# Mutating an antibody Fv against a bacterial response regulator

Target, a bacterial two-component system response regulator: MEKKILVVDDEPKIVQVITSRLKANHYETCAAFDGMQAVHLAHEQKPDLIILDIRMPAGGGMSVYKNLKMSSDTATIPIIFLTADASPETREKVLEMGAEGFITKPFDSEDLMKKVNDILGEGA

Starting Fv: VH: QVQLVESGGGVVQPGGSLRLSCAASGFTFSSFSMHWVRQVPGKGLEWVAIIHYLPDITYYADSVQGRFTISRDNSKKTLFLRMNSLRAEDTAVYYCAKSEILSFGLDYWGQGTLVTVSS VL: DIQMTQSPSTLSASVGDRVTITCRASQGISNYLAWYQQKPGKAPKLLIYKASNLQSGVPSRFSGSGSGTEFTLTITSLQPEDFATYYCQQAEDKFTFGQGTKVEIK

Backbone model:
Amino acid sequence: MEKKILVVDDEPKIVQVITSRLKANHYETCAAFDGMQAVHLAHEQKPDLIILDIRMPAGGGMSVYKNLKMSSDTATIPIIFLTADASPETREKVLEMGAEGFITKPFDSEDLMKKVNDILGEGA
Amino acid sequence: QVQLVESGGGVVQPGGSLRLSCAASGFTFSSFSMHWVRQVPGKGLEWVAIIHYLPDITYYADSVQGRFTISRDNSKKTLFLRMNSLRAEDTAVYYCAKSEILSFGLDYWGQGTLVTVSS
Amino acid sequence: DIQMTQSPSTLSASVGDRVTITCRASQGISNYLAWYQQKPGKAPKLLIYKASNLQSGVPSRFSGSGSGTEFTLTITSLQPEDFATYYCQQAEDKFTFGQGTKVEIK
Repeated sequence: MEKKILVVDDEPKIVQVITSRLKANHYETCAAFDGMQAVHLAHEQKPDLIILDIRMPAGGGMSVYKNLKMSSDTATIPIIFLTADASPETREKVLEMGAEGFITKPFDSEDLMKKVNDILGEGA
Repeated sequence: QVQLVESGGGVVQPGGSLRLSCAASGFTFSSFSMHWVRQVPGKGLEWVAIIHYLPDITYYADSVQGRFTISRDNSKKTLFLRMNSLRAEDTAVYYCAKSEILSFGLDYWGQGTLVTVSS
Repeated sequence: DIQMTQSPSTLSASVGDRVTITCRASQGISNYLAWYQQKPGKAPKLLIYKASNLQSGVPSRFSGSGSGTEFTLTITSLQPEDFATYYCQQAEDKFTFGQGTKVEIK
């Protein structure tokens, strides 16, 4: 069973690292590099999970999150936030929004994959 | 050499419609997001709309949402702005501008075309 | 929407002066901020992208700094061709411009 994961970050190297790891673990992936693209691809591709950078051009991660939660066809897609800002304020904000997870950059690939598998219900 | 040339400006009555065009050359048009930016003569810049290089993706300023439509024809290397229900406050010089892919800085601009909405 | 406020609205300066223009965002925009120069009758010209990166072909006397909500454009030795209007623009959401700062001859 192949789940599809949308990876959203304006840094192509970060997207490449994450998508390469996900593909090695038999996930399908699609990528977006800005907030406009992320919203579009979430509707078009209907991923099973979105890994979403908080800070991006053309629609920041918080704006993307709110947009997707307001639409019935994307509102149920789980979202893991990705951020370079580990501050308590950022963590509190993410948790108040109800996101399914939170990962700080730089991240441990093993920790990332554990969170992905836990959310998608994969014992794999 | 990047070139952007706007056309289609003119005088139109309130409630009327107008379509602006922007002919692009000197870059791979389909690879870049494109914008319309307007400026009332003697006033500041106002962002109007963007069309992403994935051309189904568009955003608009609140002031034009529902009245203006940005579109592109990648085969003709042309950007469009269809303006409906025009108002006096839409009077401005309209620029088309090319966006950098990741920074969204507007690195090349056309010369502008004047739209005048008057009774 | 994110509002961008520039200060000052007008600035009088002499050739050779150090000029500083500020731009404040109504909410955090990280470093997604560009600066433009516009001369009368001309289209704007990109100077700085992502807050601090100098666009190709722009003289090194121009520099940008800041992140989050406070940003600064600096001209370290004003030249005759630098008398113009300067705009900031955020690229976090809906690409709004500041009101502009006109730099005039003292």

Binder residues carry HC for the heavy chain or LC for the light chain, and residues without either prefix belong to the target. Numbering is sequential along each chain. All structures and effects on binding here are inferred by computation, and none is measured.

The site combines helices and loops. In the starting model, CDR-H2 lies against helical residues M36, Q37 and H40 and hydrogen bonds to nearby D34. CDR-L1 and CDR-L3 meet the target loop from R55 to G59, with CDR-L1 also reaching D10. CDR-H3 touches P12, D34, P57 and A58. Each design is made from the running best and compared with it.

## Design 1: LC I29G

LC I29 in CDR-L1 has no stable contact with the target. With glycine in its place, the modelled interface improves, and the mutation is carried forward.

LC G29 only grazes R55. Elsewhere, LC E92 gains contact with G60, while HC L102 loses contact with P12. The benefit may be indirect, with a smaller, more flexible residue letting the light-chain loops settle differently.

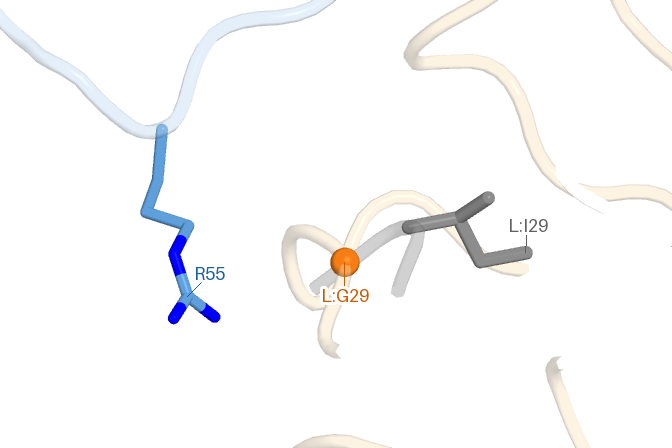
LC I29G beside target R55, with the old side chain in gray, the new residue in orange and the target in blue. The close-ups each come from a single predicted structure, whose polar contacts are dashed; the text follows the consensus of the predictions, so the two can differ.

## Design 2: LC A91P

Proline replaces LC A91 in CDR-L3, whose backbone hydrogen bonds to the backbone of A58. The modelled interface deteriorates sharply, and design 1 remains the running best.

The complex cannot be placed reliably, so the new contacts are unknown. Proline restricts backbone geometry and lacks an amide hydrogen, either of which could disrupt pairing with the target loop.

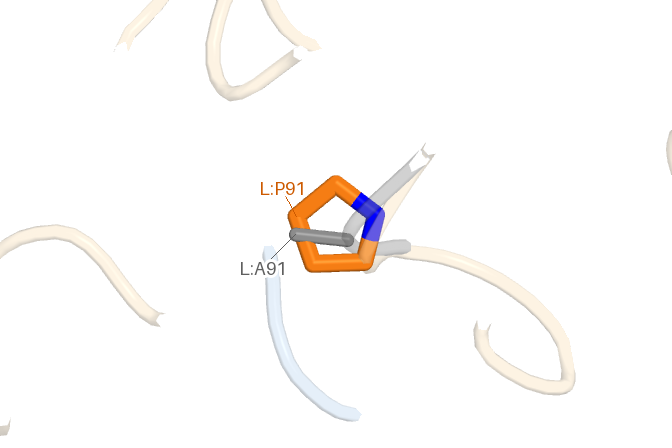
LC A91P, with no target residue near enough to be drawn.

## Design 3: HC Y59L

HC Y59 in CDR-H2 rests against M36. Changing it to leucine leaves the modelled interface about level, and the tyrosine stays.

Leucine makes only glancing contact with M36. Since HC I50, HC H52 and HC I57 also touch that methionine, they may make the aromatic ring dispensable.

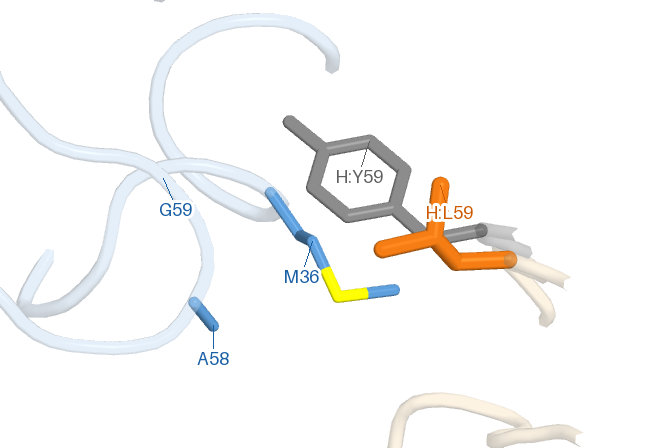
HC Y59L with target M36, A58 and G59.

## Design 4: HC P55W

Tryptophan replaces HC P55, a CDR-H2 residue with no persistent target contact. The result is a large improvement in the modelled interface, and the running best now carries LC I29G and HC P55W.

The indole lies against Q37, H40 and L41. HC L54 also picks up contact with Q37, while HC F104 loses D34. A broad aromatic ring probably suits this helix face because it can cover both the flat polar groups of glutamine and histidine and the nonpolar leucine.

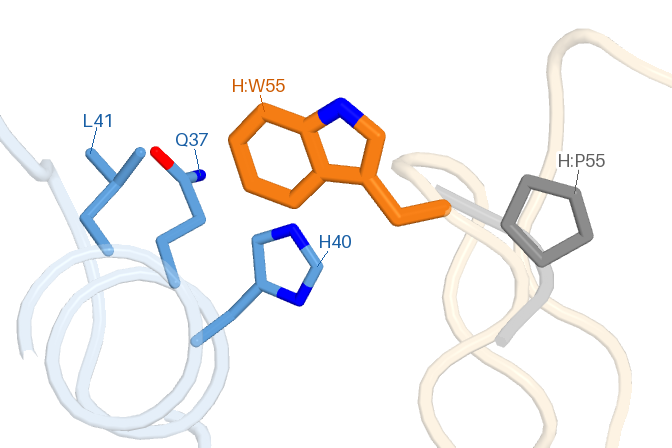
HC P55W with target Q37, H40 and L41.

## Design 5: HC H52N

HC H52 in CDR-H2 hydrogen bonds to D34 and sits against M36 and Q37. On mutation to asparagine, the modelled interface deteriorates substantially, so histidine is retained.

Asparagine keeps the D34 bond and the M36 contact, and now hydrogen bonds to Q37, which HC I57 also touches. These contacts do not explain so large a loss. The imidazole may fill the space better than an amide, in a way that an added hydrogen bond cannot replace.

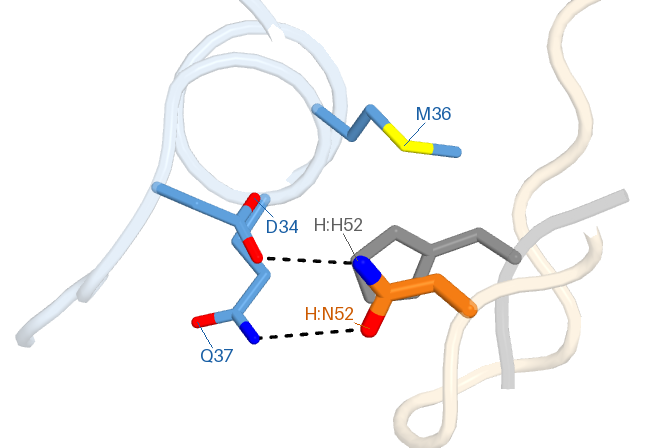
HC H52N with target D34, M36 and Q37.

## Design 6: HC Y59R

HC Y59, which leans on M36, becomes arginine. There is no appreciable change in the modelled interface, and design 4 remains the running best.

Arginine also lies against M36, plausibly through its aliphatic stem. Together with the leucine result, this suggests that the position tolerates quite different side chains.

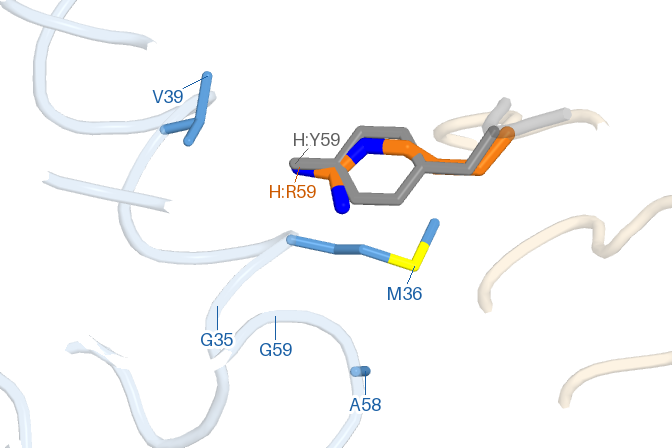
HC Y59R with target G35, M36, V39, A58 and G59.

## Design 7: LC Y32Q

In the running best, LC Y32 in CDR-L1 hydrogen bonds to D10 and rests against D10 and P57. With glutamine here, the modelled interface deteriorates, and the mutation is dropped.

Only the P57 contact survives. Glutamine can donate hydrogen bonds, but it probably lacks the reach and rigidity with which tyrosine presents its hydroxyl to the aspartate.

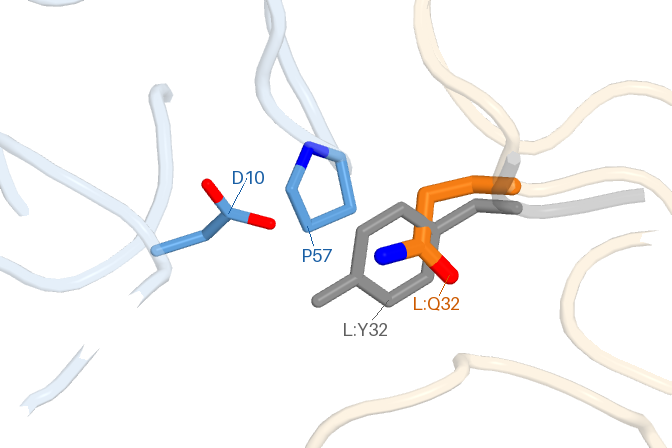
LC Y32Q with target D10 and P57.

## Design 8: HC W55T

Threonine replaces HC W55, which covers Q37, H40 and L41. The modelled interface deteriorates relative to design 4, which stays the running best.

Threonine reaches only H40, and HC F104 regains D34 without making up the difference. The short, branched side chain seems unable to span the helix face.

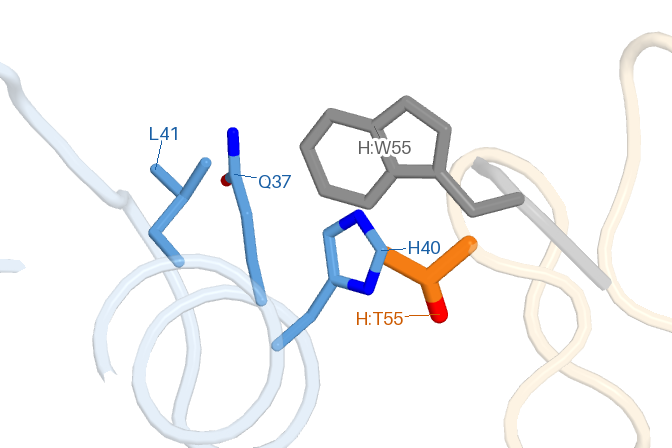
HC W55T with target Q37, H40 and L41.

## Design 9: HC W55L

The same HC W55, lying across Q37, H40 and L41, now becomes leucine. Again the modelled interface deteriorates, and tryptophan is kept.

Like threonine, leucine touches H40 alone. Hydrophobicity by itself therefore appears insufficient, and the size and flat shape of the indole probably matter.

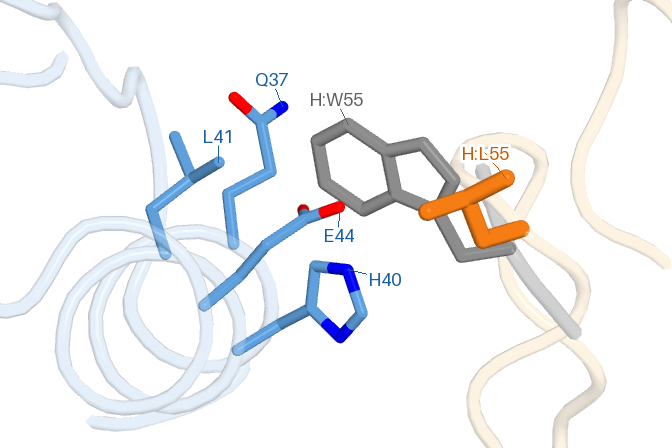
HC W55L with target Q37, H40, L41 and E44.

## Design 10: LC Y32V

Valine takes the place of LC Y32, the partner of D10 and P57. This brings a deterioration in the modelled interface, so the running best is unchanged.

Valine still meets P57 but loses D10, having no side-chain group that can hydrogen bond. A polar and a nonpolar replacement now share the same loss, which points to D10 as a likely reason for the tyrosine preference.

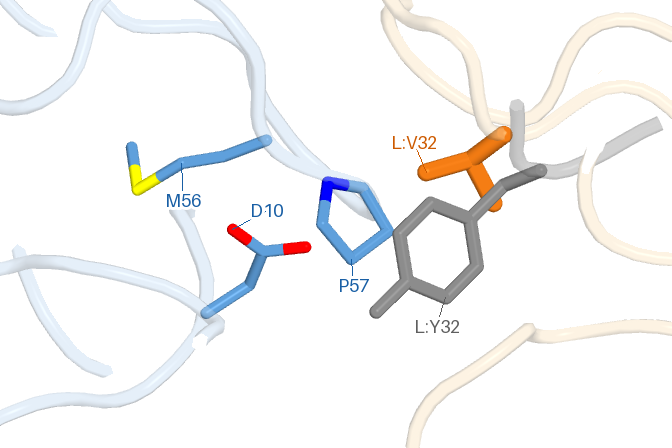
LC Y32V with target D10, M56 and P57.

## Design 11: HC L102R

HC L102 in CDR-H3 has no lasting target contact in the running best. When it becomes arginine, the modelled interface improves, and HC L102R joins the mutations carried forward.

Arginine lies against P12, and HC F104 recovers its contact with D34. The longer side chain probably reaches the proline more easily. Its positive charge may also suit an acidic neighbourhood, although it forms no salt bridge in the model.

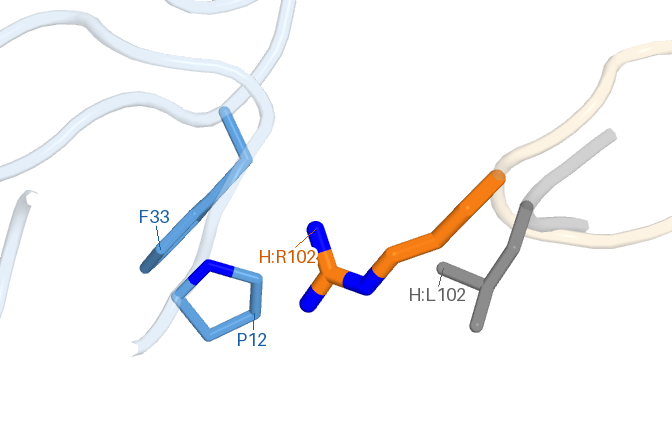
HC L102R with target P12 and F33.

## Design 12: LC A91I

LC A91, paired through its backbone with A58, becomes isoleucine. The modelled interface holds roughly steady, leaving design 11 as the running best.

The backbone hydrogen bond persists, and the larger side chain adds contact with P57 for no clear benefit. Read alongside the proline result, this suggests that backbone geometry matters more here than side-chain size.

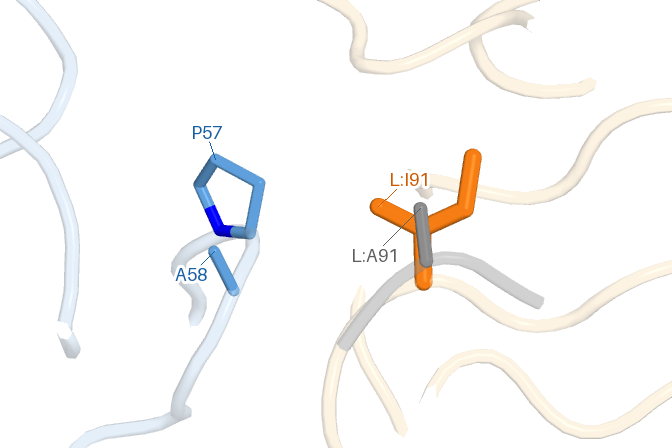
LC A91I with target P57 and A58.

## Design 13: HC W55P

HC W55, in contact with Q37, H40 and L41, reverts to the starting proline. A large deterioration of the modelled interface follows, and the reversion is discarded.

Proline makes no stable target contact, and HC H52 loses its close packing against D34. This mirrors design 4 and suggests that covering the helix remains important with HC R102 present.

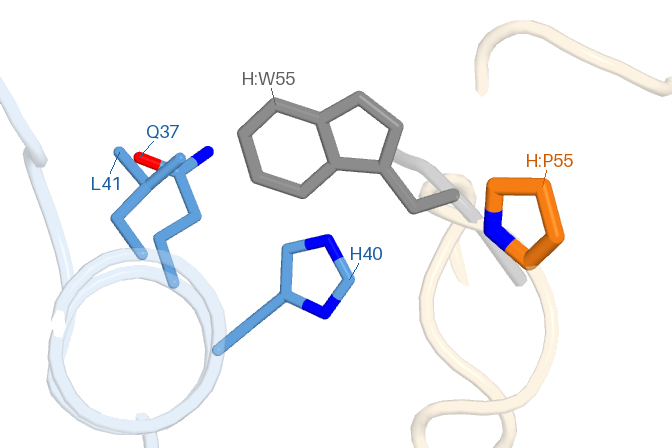
HC W55P with target Q37, H40 and L41.

## Design 14: LC Y32V

LC Y32, still bonded to D10 and resting on P57, is changed to valine again, this time with HC R102 in place. The modelled interface deteriorates, and tyrosine stays.

As before, valine keeps P57 and loses D10. The CDR-H3 mutation does not appear to remove the need for that interaction.

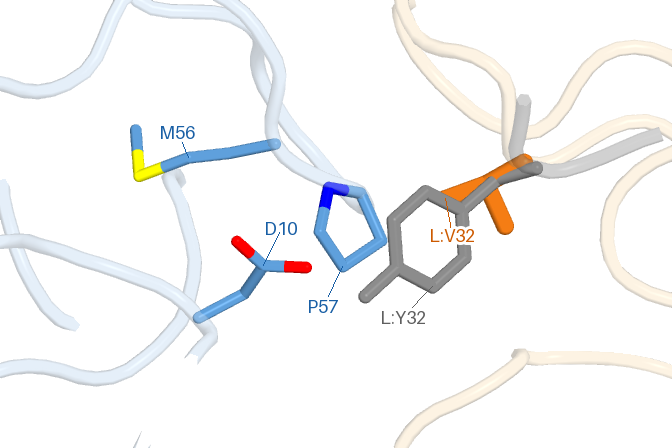
LC Y32V in the HC R102 background, with target D10, M56 and P57.

## The combination of LC I29G, HC P55W and HC L102R

The overall best is design 11: VH: QVQLVESGGGVVQPGGSLRLSCAASGFTFSSFSMHWVRQVPGKGLEWVAIIHYLWDITYYADSVQGRFTISRDNSKKTLFLRMNSLRAEDTAVYYCAKSEIRSFGLDYWGQGTLVTVSS VL: DIQMTQSPSTLSASVGDRVTITCRASQGGSNYLAWYQQKPGKAPKLLIYKASNLQSGVPSRFSGSGSGTEFTLTITSLQPEDFATYYCQQAEDKFTFGQGTKVEIK

Its modelled interface is greatly improved over the start and is predicted with confidence. It also includes a hydrogen bond from HC Y53 to Q37 and a salt bridge from LC E92 to R55, neither of which can be assigned to a particular mutation.

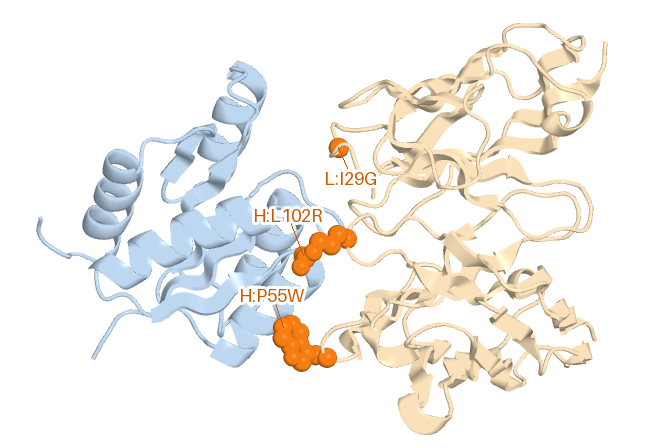
The whole complex, with the target in pale blue, the binder in pale orange and the side chains that differ from the start as orange spheres.

## What this target wants from a binder

On the target helix, the predictions favor a large aromatic side chain at HC 55, where tryptophan spans Q37, H40 and L41, and histidine at HC 52, bonded to D34 and fitted against M36 and Q37. At the target loops, they favor tyrosine at LC 32 to reach both D10 and P57, and a residue at LC 91, such as alanine or isoleucine, that preserves backbone pairing with A58. HC F104, LC E92 and LC F95 also contact these loops, but their preferences are untested.

Arginine at HC 102, beside P12, and glycine at LC 29 bring further predicted gains, while HC 59 accepts tyrosine, leucine or arginine about equally. The predictions argue against proline at LC 91, asparagine at HC 52, smaller residues at HC 55, and replacements at LC 32 that give up D10.